Side-chain swaps in a nanobody against an HU domain-containing protein

The nanobody covered a largely helical surface of its target, an HU domain-containing protein, where glutamates lay among nonpolar side chains and stretches of loop. All structures and changes in binding described here were computed, and none was measured.

Target sequence: MATIRETILEYPSIEDMESFLDKVVFVKRGINPEAECTTENMKQVGLCVADTYAMLVNSQDFSENKLSITHPRSFYVQTAKQLYIENGEPEKAGKLGKRIIIKGKAGNRW

Starting nanobody: ELQLVESGGGLVQAGGSLTVSCAASGFTVSNYPMGWSRQAPGKERELVAYITRRGRTIYEDTVKGRFTISRDNAKNTLYLQMNSLKPEDTAMYYCARFNRYSIRPEYWGQGTQVTVSG

Numbering ran sequentially along each chain, without an antibody scheme. At the start, the binder's CDR2 loop met the target's N-terminal region and its Cys37 to Met42 stretch, while CDR3 reached target Pro12, Met42, Phe75, Glu86 and Asn87. Each design was built on the current lead, initially this starting nanobody.

1. T57W rendered the binder about as sticky toward the target as before, by prediction. In CDR2, Trp57 packed against target Met1 where threonine had hydrogen-bonded to its backbone, and the main-chain bond to target Ala2 persisted. Contacts gained elsewhere, including a salt bridge from binder Arg53 to target Glu10, brought no net benefit.

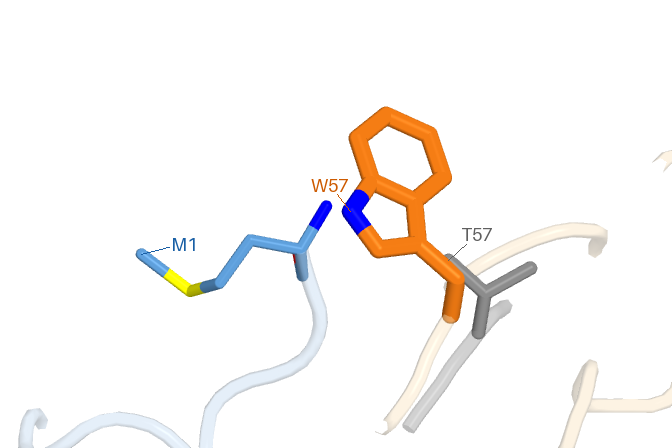
T57W beside target Met1, with the old side chain gray, the new one orange and the target blue. Each close-up shows one of several predicted models, with close polar atoms joined by dashes; the description keeps to bonds found in a majority of the models.

2. The I58L variant was predicted to bind far less strongly than the current lead. Ile58 in CDR2 had rested against target Cys37, Thr38, Thr39 and Met42, and with leucine the binder could not be placed reliably. The two side chains are isomers, so the branching of isoleucine probably mattered.

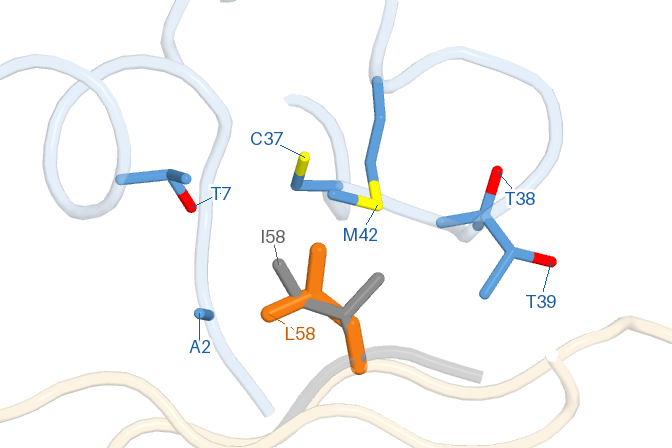
I58L among target Cys37, Thr38, Thr39 and Met42.

3. What R104K did to predicted binding was essentially nothing. Lysine lay against target Glu86 as the CDR3 arginine had, preserving the positive charge. Elsewhere, binder Glu60 gained a backbone hydrogen bond to target Thr39, and binder Arg53 lost its bond to the backbone of target Glu10.

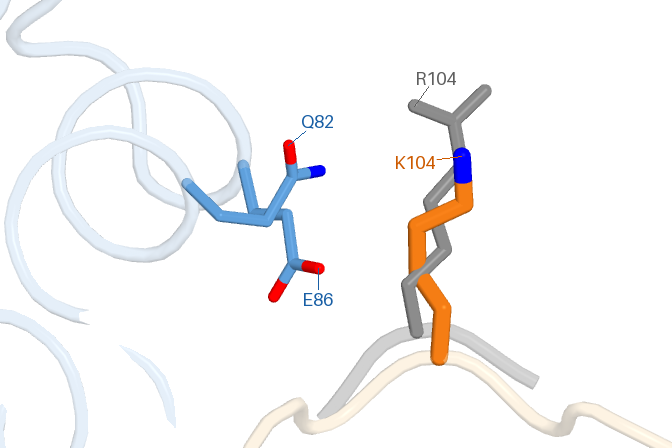
R104K near target Gln82 and Glu86.

4. T52K made the modelled binder far less sticky. Thr52 in CDR2 had both touched and hydrogen-bonded to target Glu10, whereas the variant had no dependable binding arrangement. Despite its complementary charge, lysine was probably too long to replace that short polar contact.

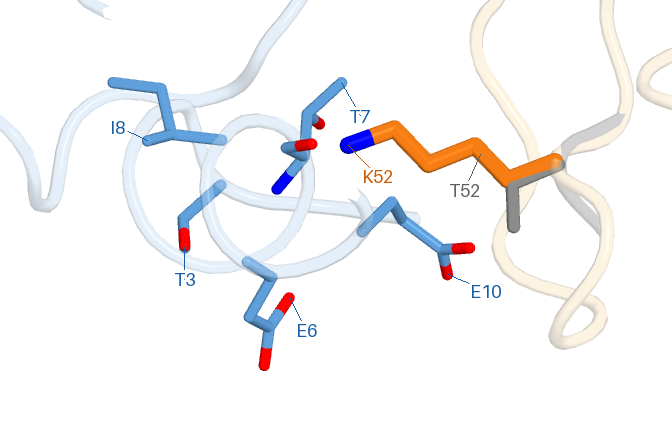
T52K laid onto the earlier design's pose, near target Glu6, Thr7 and Glu10.

5. For T52F, computed binding was far weaker than for the current lead. Phenylalanine removed the hydroxyl that had bonded to target Glu10, and no convincing complex emerged. Together with the lysine result, this suggested a site suited to a small hydrogen-bonding residue.

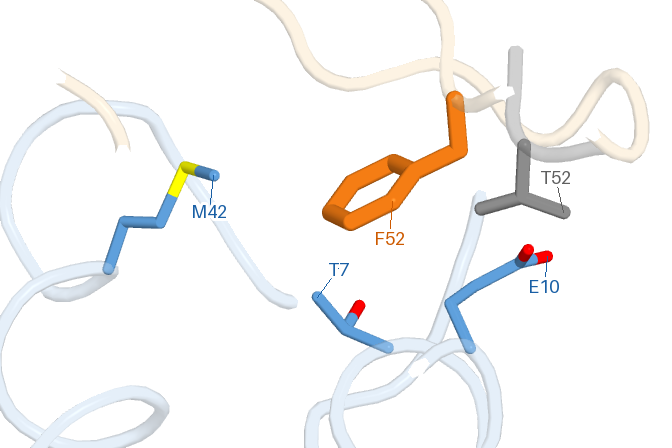
T52F near target Thr7, Glu10 and Met42.

6. The predicted effect of T57Y on binding was negligible. Tyrosine gave up the hydrogen bond to the backbone of target Met1 but retained the main-chain pairing with target Ala2, which needs no particular side chain.

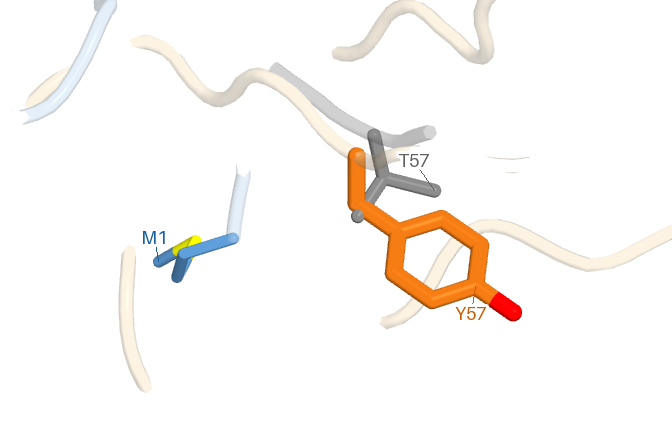
T57Y beside target Met1.

7. E106D left the binder neither more nor less sticky in the prediction. Neither glutamate nor the shorter aspartate made a lasting target contact from this CDR3 position, and the charge was unchanged.

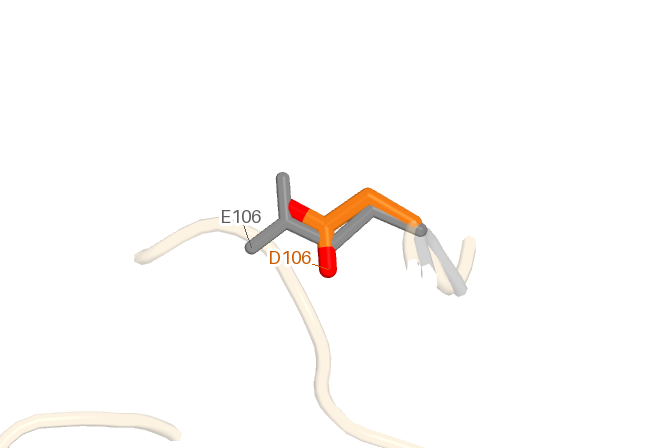
E106D, with no target residue close enough to draw.

8. The R56Q/I103L variant was expected to bind about as strongly as the current lead, which remained the starting nanobody. In CDR2, Gln56 still touched target Ala2 but lost arginine's packing and salt bridge with target Glu6, and binder Thr57 lost its bond to target Met1. In CDR3, Leu103 kept contact with target Met42 and Glu86 but left Asn87. This design alone could not separate the swaps.

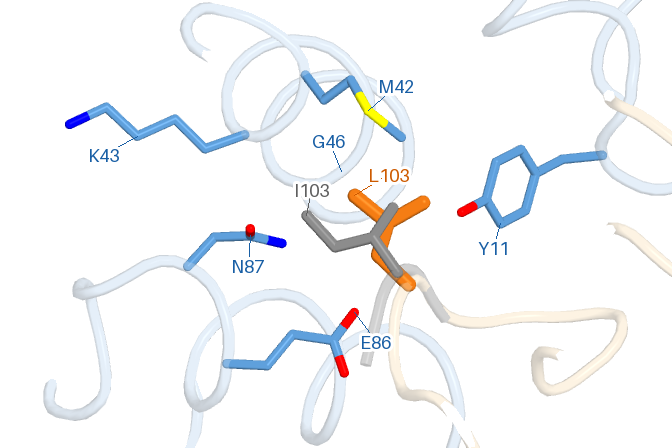
I103L among target Tyr11, Met42, Glu86 and Asn87.

9. What I103L alone did to predicted binding was improve it, and this design became the current lead. Leu103 again packed against target Met42 and bonded through its backbone to target Glu86, while binder framework residue Leu47 newly reached that methionine. Leucine may have fitted this nonpolar patch better. By inference, R56Q had cancelled the benefit in the previous design, perhaps through the lost salt bridge.

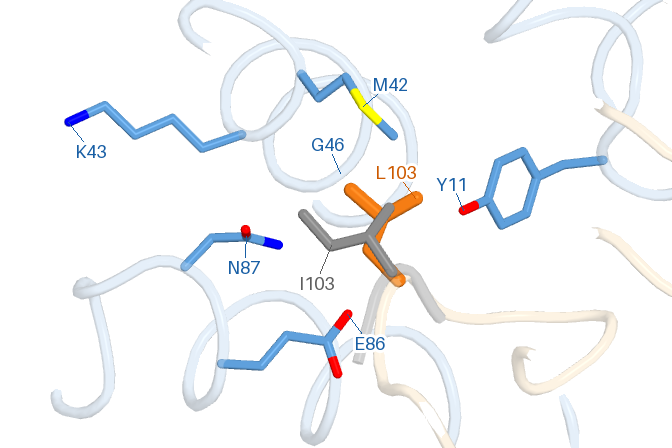
I103L near target Met42, Lys43, Gly46 and Glu86.

10. L103K was predicted to render the binder far less sticky. Leucine had covered target Met42, but the lysine variant found no reliable placement. Burying a charge against methionine was probably costly, even with target Glu86 nearby.

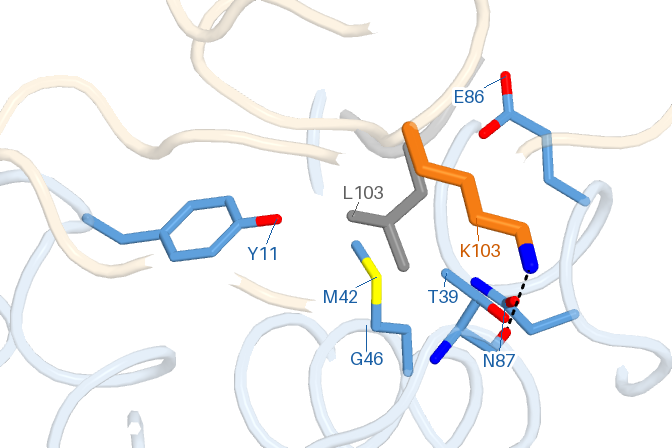
L103K among target Tyr11, Met42 and Glu86.

11. The R54K variant was computed to bind more strongly than the current lead, and the swap was carried forward with I103L. Lysine in CDR2 leaned on target Glu10 just as arginine had. Backbone hydrogen bonds from binder Arg53 to target Glu10 and from binder Thr57 to target Ala2 disappeared, so the contacts did not explain the gain.

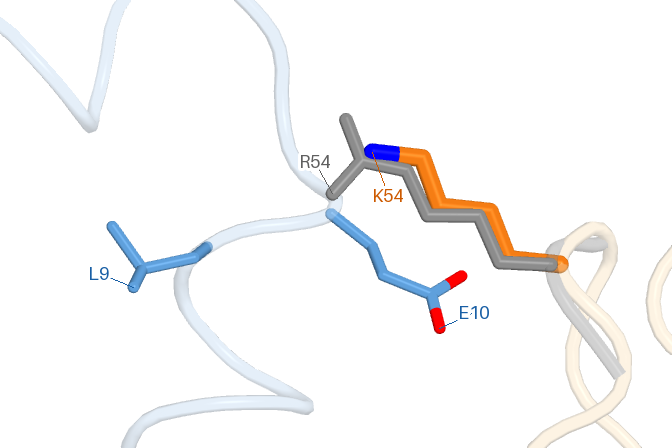
R54K beside target Leu9 and Glu10.

12. The effect of the reversal L103I was to reduce predicted binding. Both residues touched target Met42 and made the backbone bond to target Glu86. The preference for leucine thus held in a second background, presumably through a finer difference in shape.

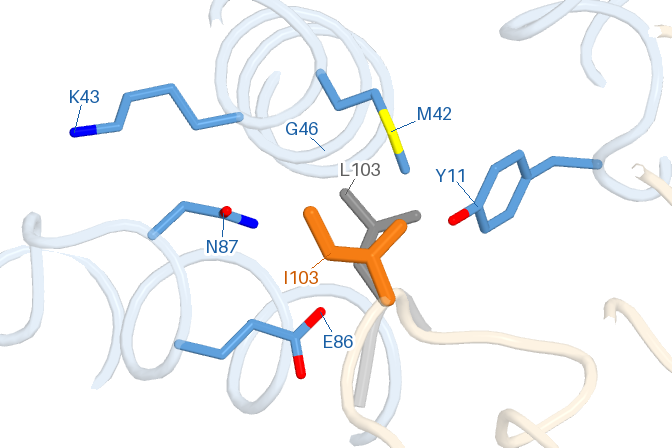
L103I among target Tyr11, Met42, Glu86 and Asn87.

13. R104S left the modelled binder about equally sticky. In the current lead, Arg104 hydrogen-bonded to target Gln82, whereas serine bonded to target Glu86. One polar contact apparently stood in for another, with no need for a positive charge.

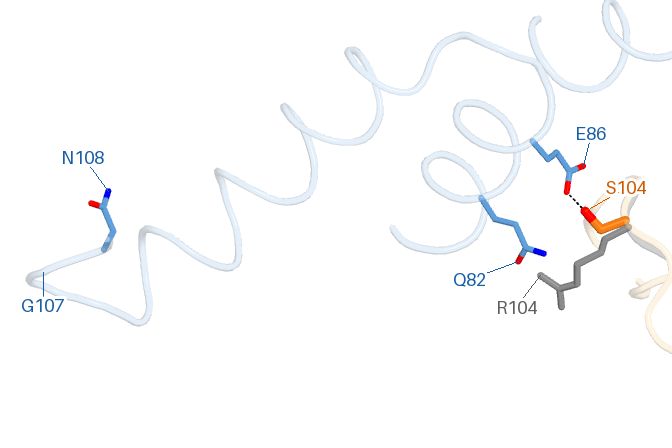
R104S near target Gln82 and Glu86.

14. With P105V, expected binding roughly matched that of the current lead. Neither residue engaged the target consistently, and this part of CDR3 seemed not to depend on the rigid proline ring.

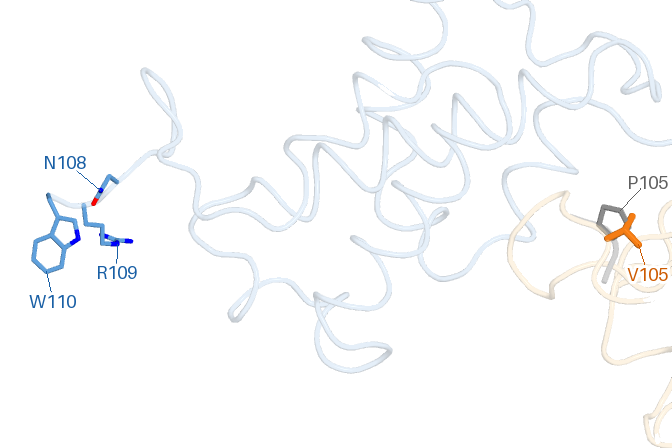
P105V near target Asn108, Arg109 and Trp110.

15. What Y59R did to computed binding was weaken it. The main-chain hydrogen bond from this CDR2 position to target Thr39 survived, leaving the loss unexplained by contacts. The aromatic ring may have helped support the binder's own loop.

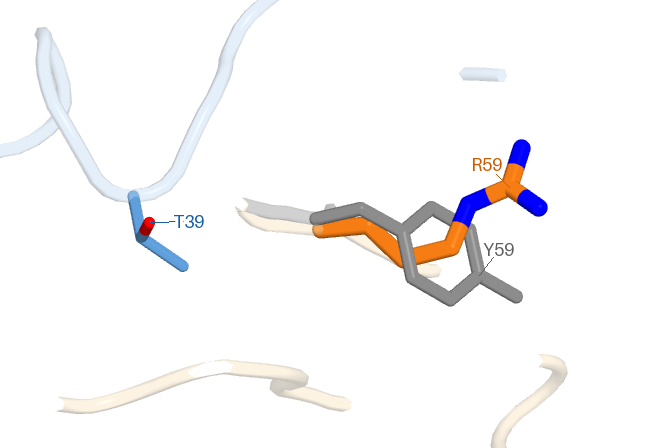
Y59R beside target Thr39.

16. R53K/N99G rendered the binder stickier in the prediction, and both swaps joined the current lead. Lys53 in CDR2 only grazed target Glu10, as arginine had, and CDR3 position 99 made no persistent target contact before or after. Binder Tyr101 gained packing against target Tyr11 and a backbone hydrogen bond to target Gln82, while binder Ile58 lost touch with target Met42. Glycine may have let CDR3 settle differently, but neither swap was tested alone.

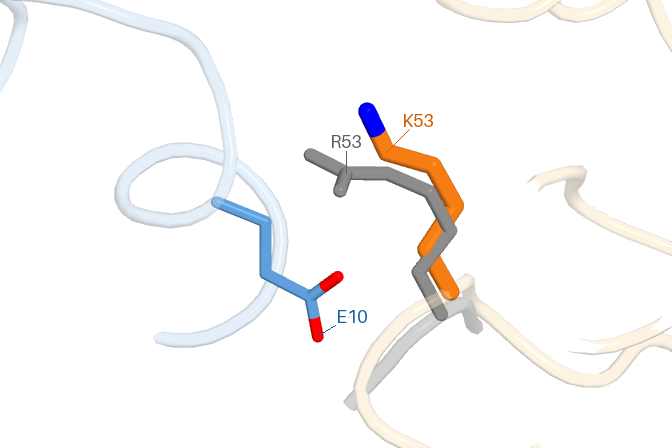
R53K beside target Glu10.

17. The T57L/S102T variant was predicted to bind about as well as the current lead. Position 57 remained at the fringe, brushing target Ala2. In CDR3, Thr102 rested on target Gln82 in place of serine's hydrogen bond to target Glu86, and binder Tyr101 lost its backbone bond to that glutamine. The new packing may have offset those losses.

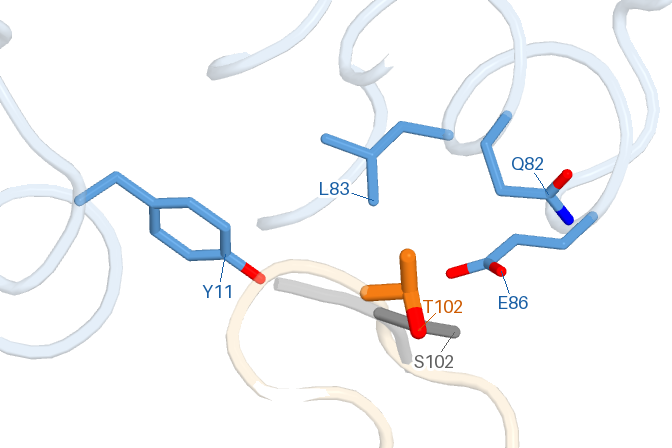
S102T among target Tyr11, Gln82, Leu83 and Glu86.

18. I58W reduced predicted binding sharply. Isoleucine had fitted against target Cys37, Thr38 and Thr39, and the tryptophan variant gave no trustworthy complex. As with leucine earlier, being nonpolar was not enough, which pointed to a strict requirement for shape.

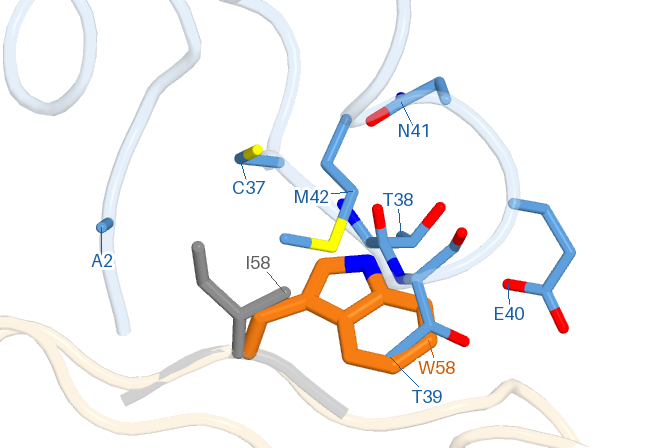
I58W laid onto the earlier design's pose, near target Cys37, Thr38, Thr39 and Met42.

19. T57L alone made the modelled binder no more or less sticky to any clear degree. Threonine had only skimmed target Met1 and Ala2, and leucine skimmed just the latter, consistent with the earlier tolerance of aromatic residues here.

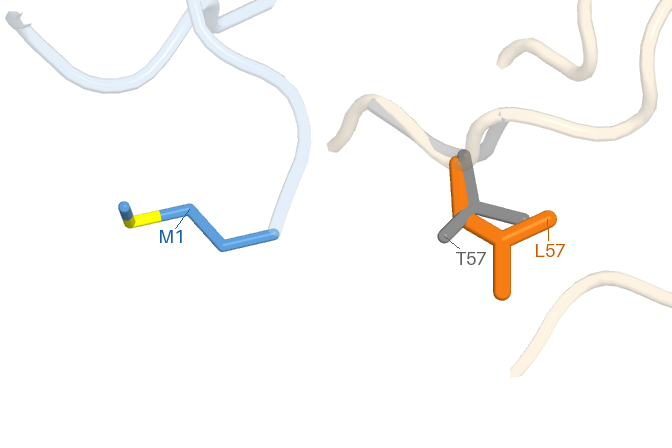
T57L beside target Met1.

The best overall was design 16, which carried R53K/R54K/N99G/I103L. It was predicted to bind far better than the starting nanobody, with a confidently modelled interface.

Final nanobody: ELQLVESGGGLVQAGGSLTVSCAASGFTVSNYPMGWSRQAPGKERELVAYITKKGRTIYEDTVKGRFTISRDNAKNTLYLQMNSLKPEDTAMYYCARFGRYSLRPEYWGQGTQVTVSG

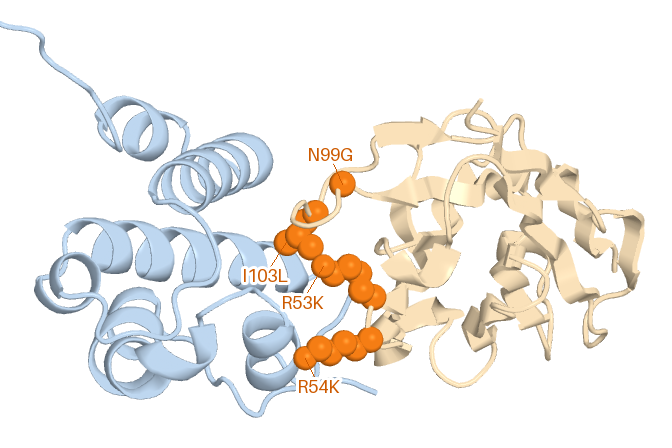
The final complex, with the target pale blue, the binder pale orange and side chains that differ from the start as orange spheres.

Against this target, the predictions favored close fit at three binder positions: small, hydrogen-bonding Thr52 at target Glu10, beta-branched Ile58 on the target's Cys37 to Thr39 loop, and nonpolar Leu103 on target Met42. They also favored positive CDR2 residues facing target Glu6 and Glu10, with lysine preferred at 54 and, by inference, arginine over glutamine at 56. Binder Lys53 and Gly99 were supported only as a pair.

In the final model, binder Leu47 and Tyr50 also covered target Met42, binder Tyr101 lay on target Tyr11, Pro12 and Phe75, and binder Lys64 paired with target Glu36, though none of these positions was varied. Binder positions 57, 104, 105 and 106 tolerated the swaps tried without benefit. The predictions argued against long or bulky residues at 52, reshaping Ile58 even conservatively, arginine in place of Tyr59, and lysine or a return to isoleucine at 103.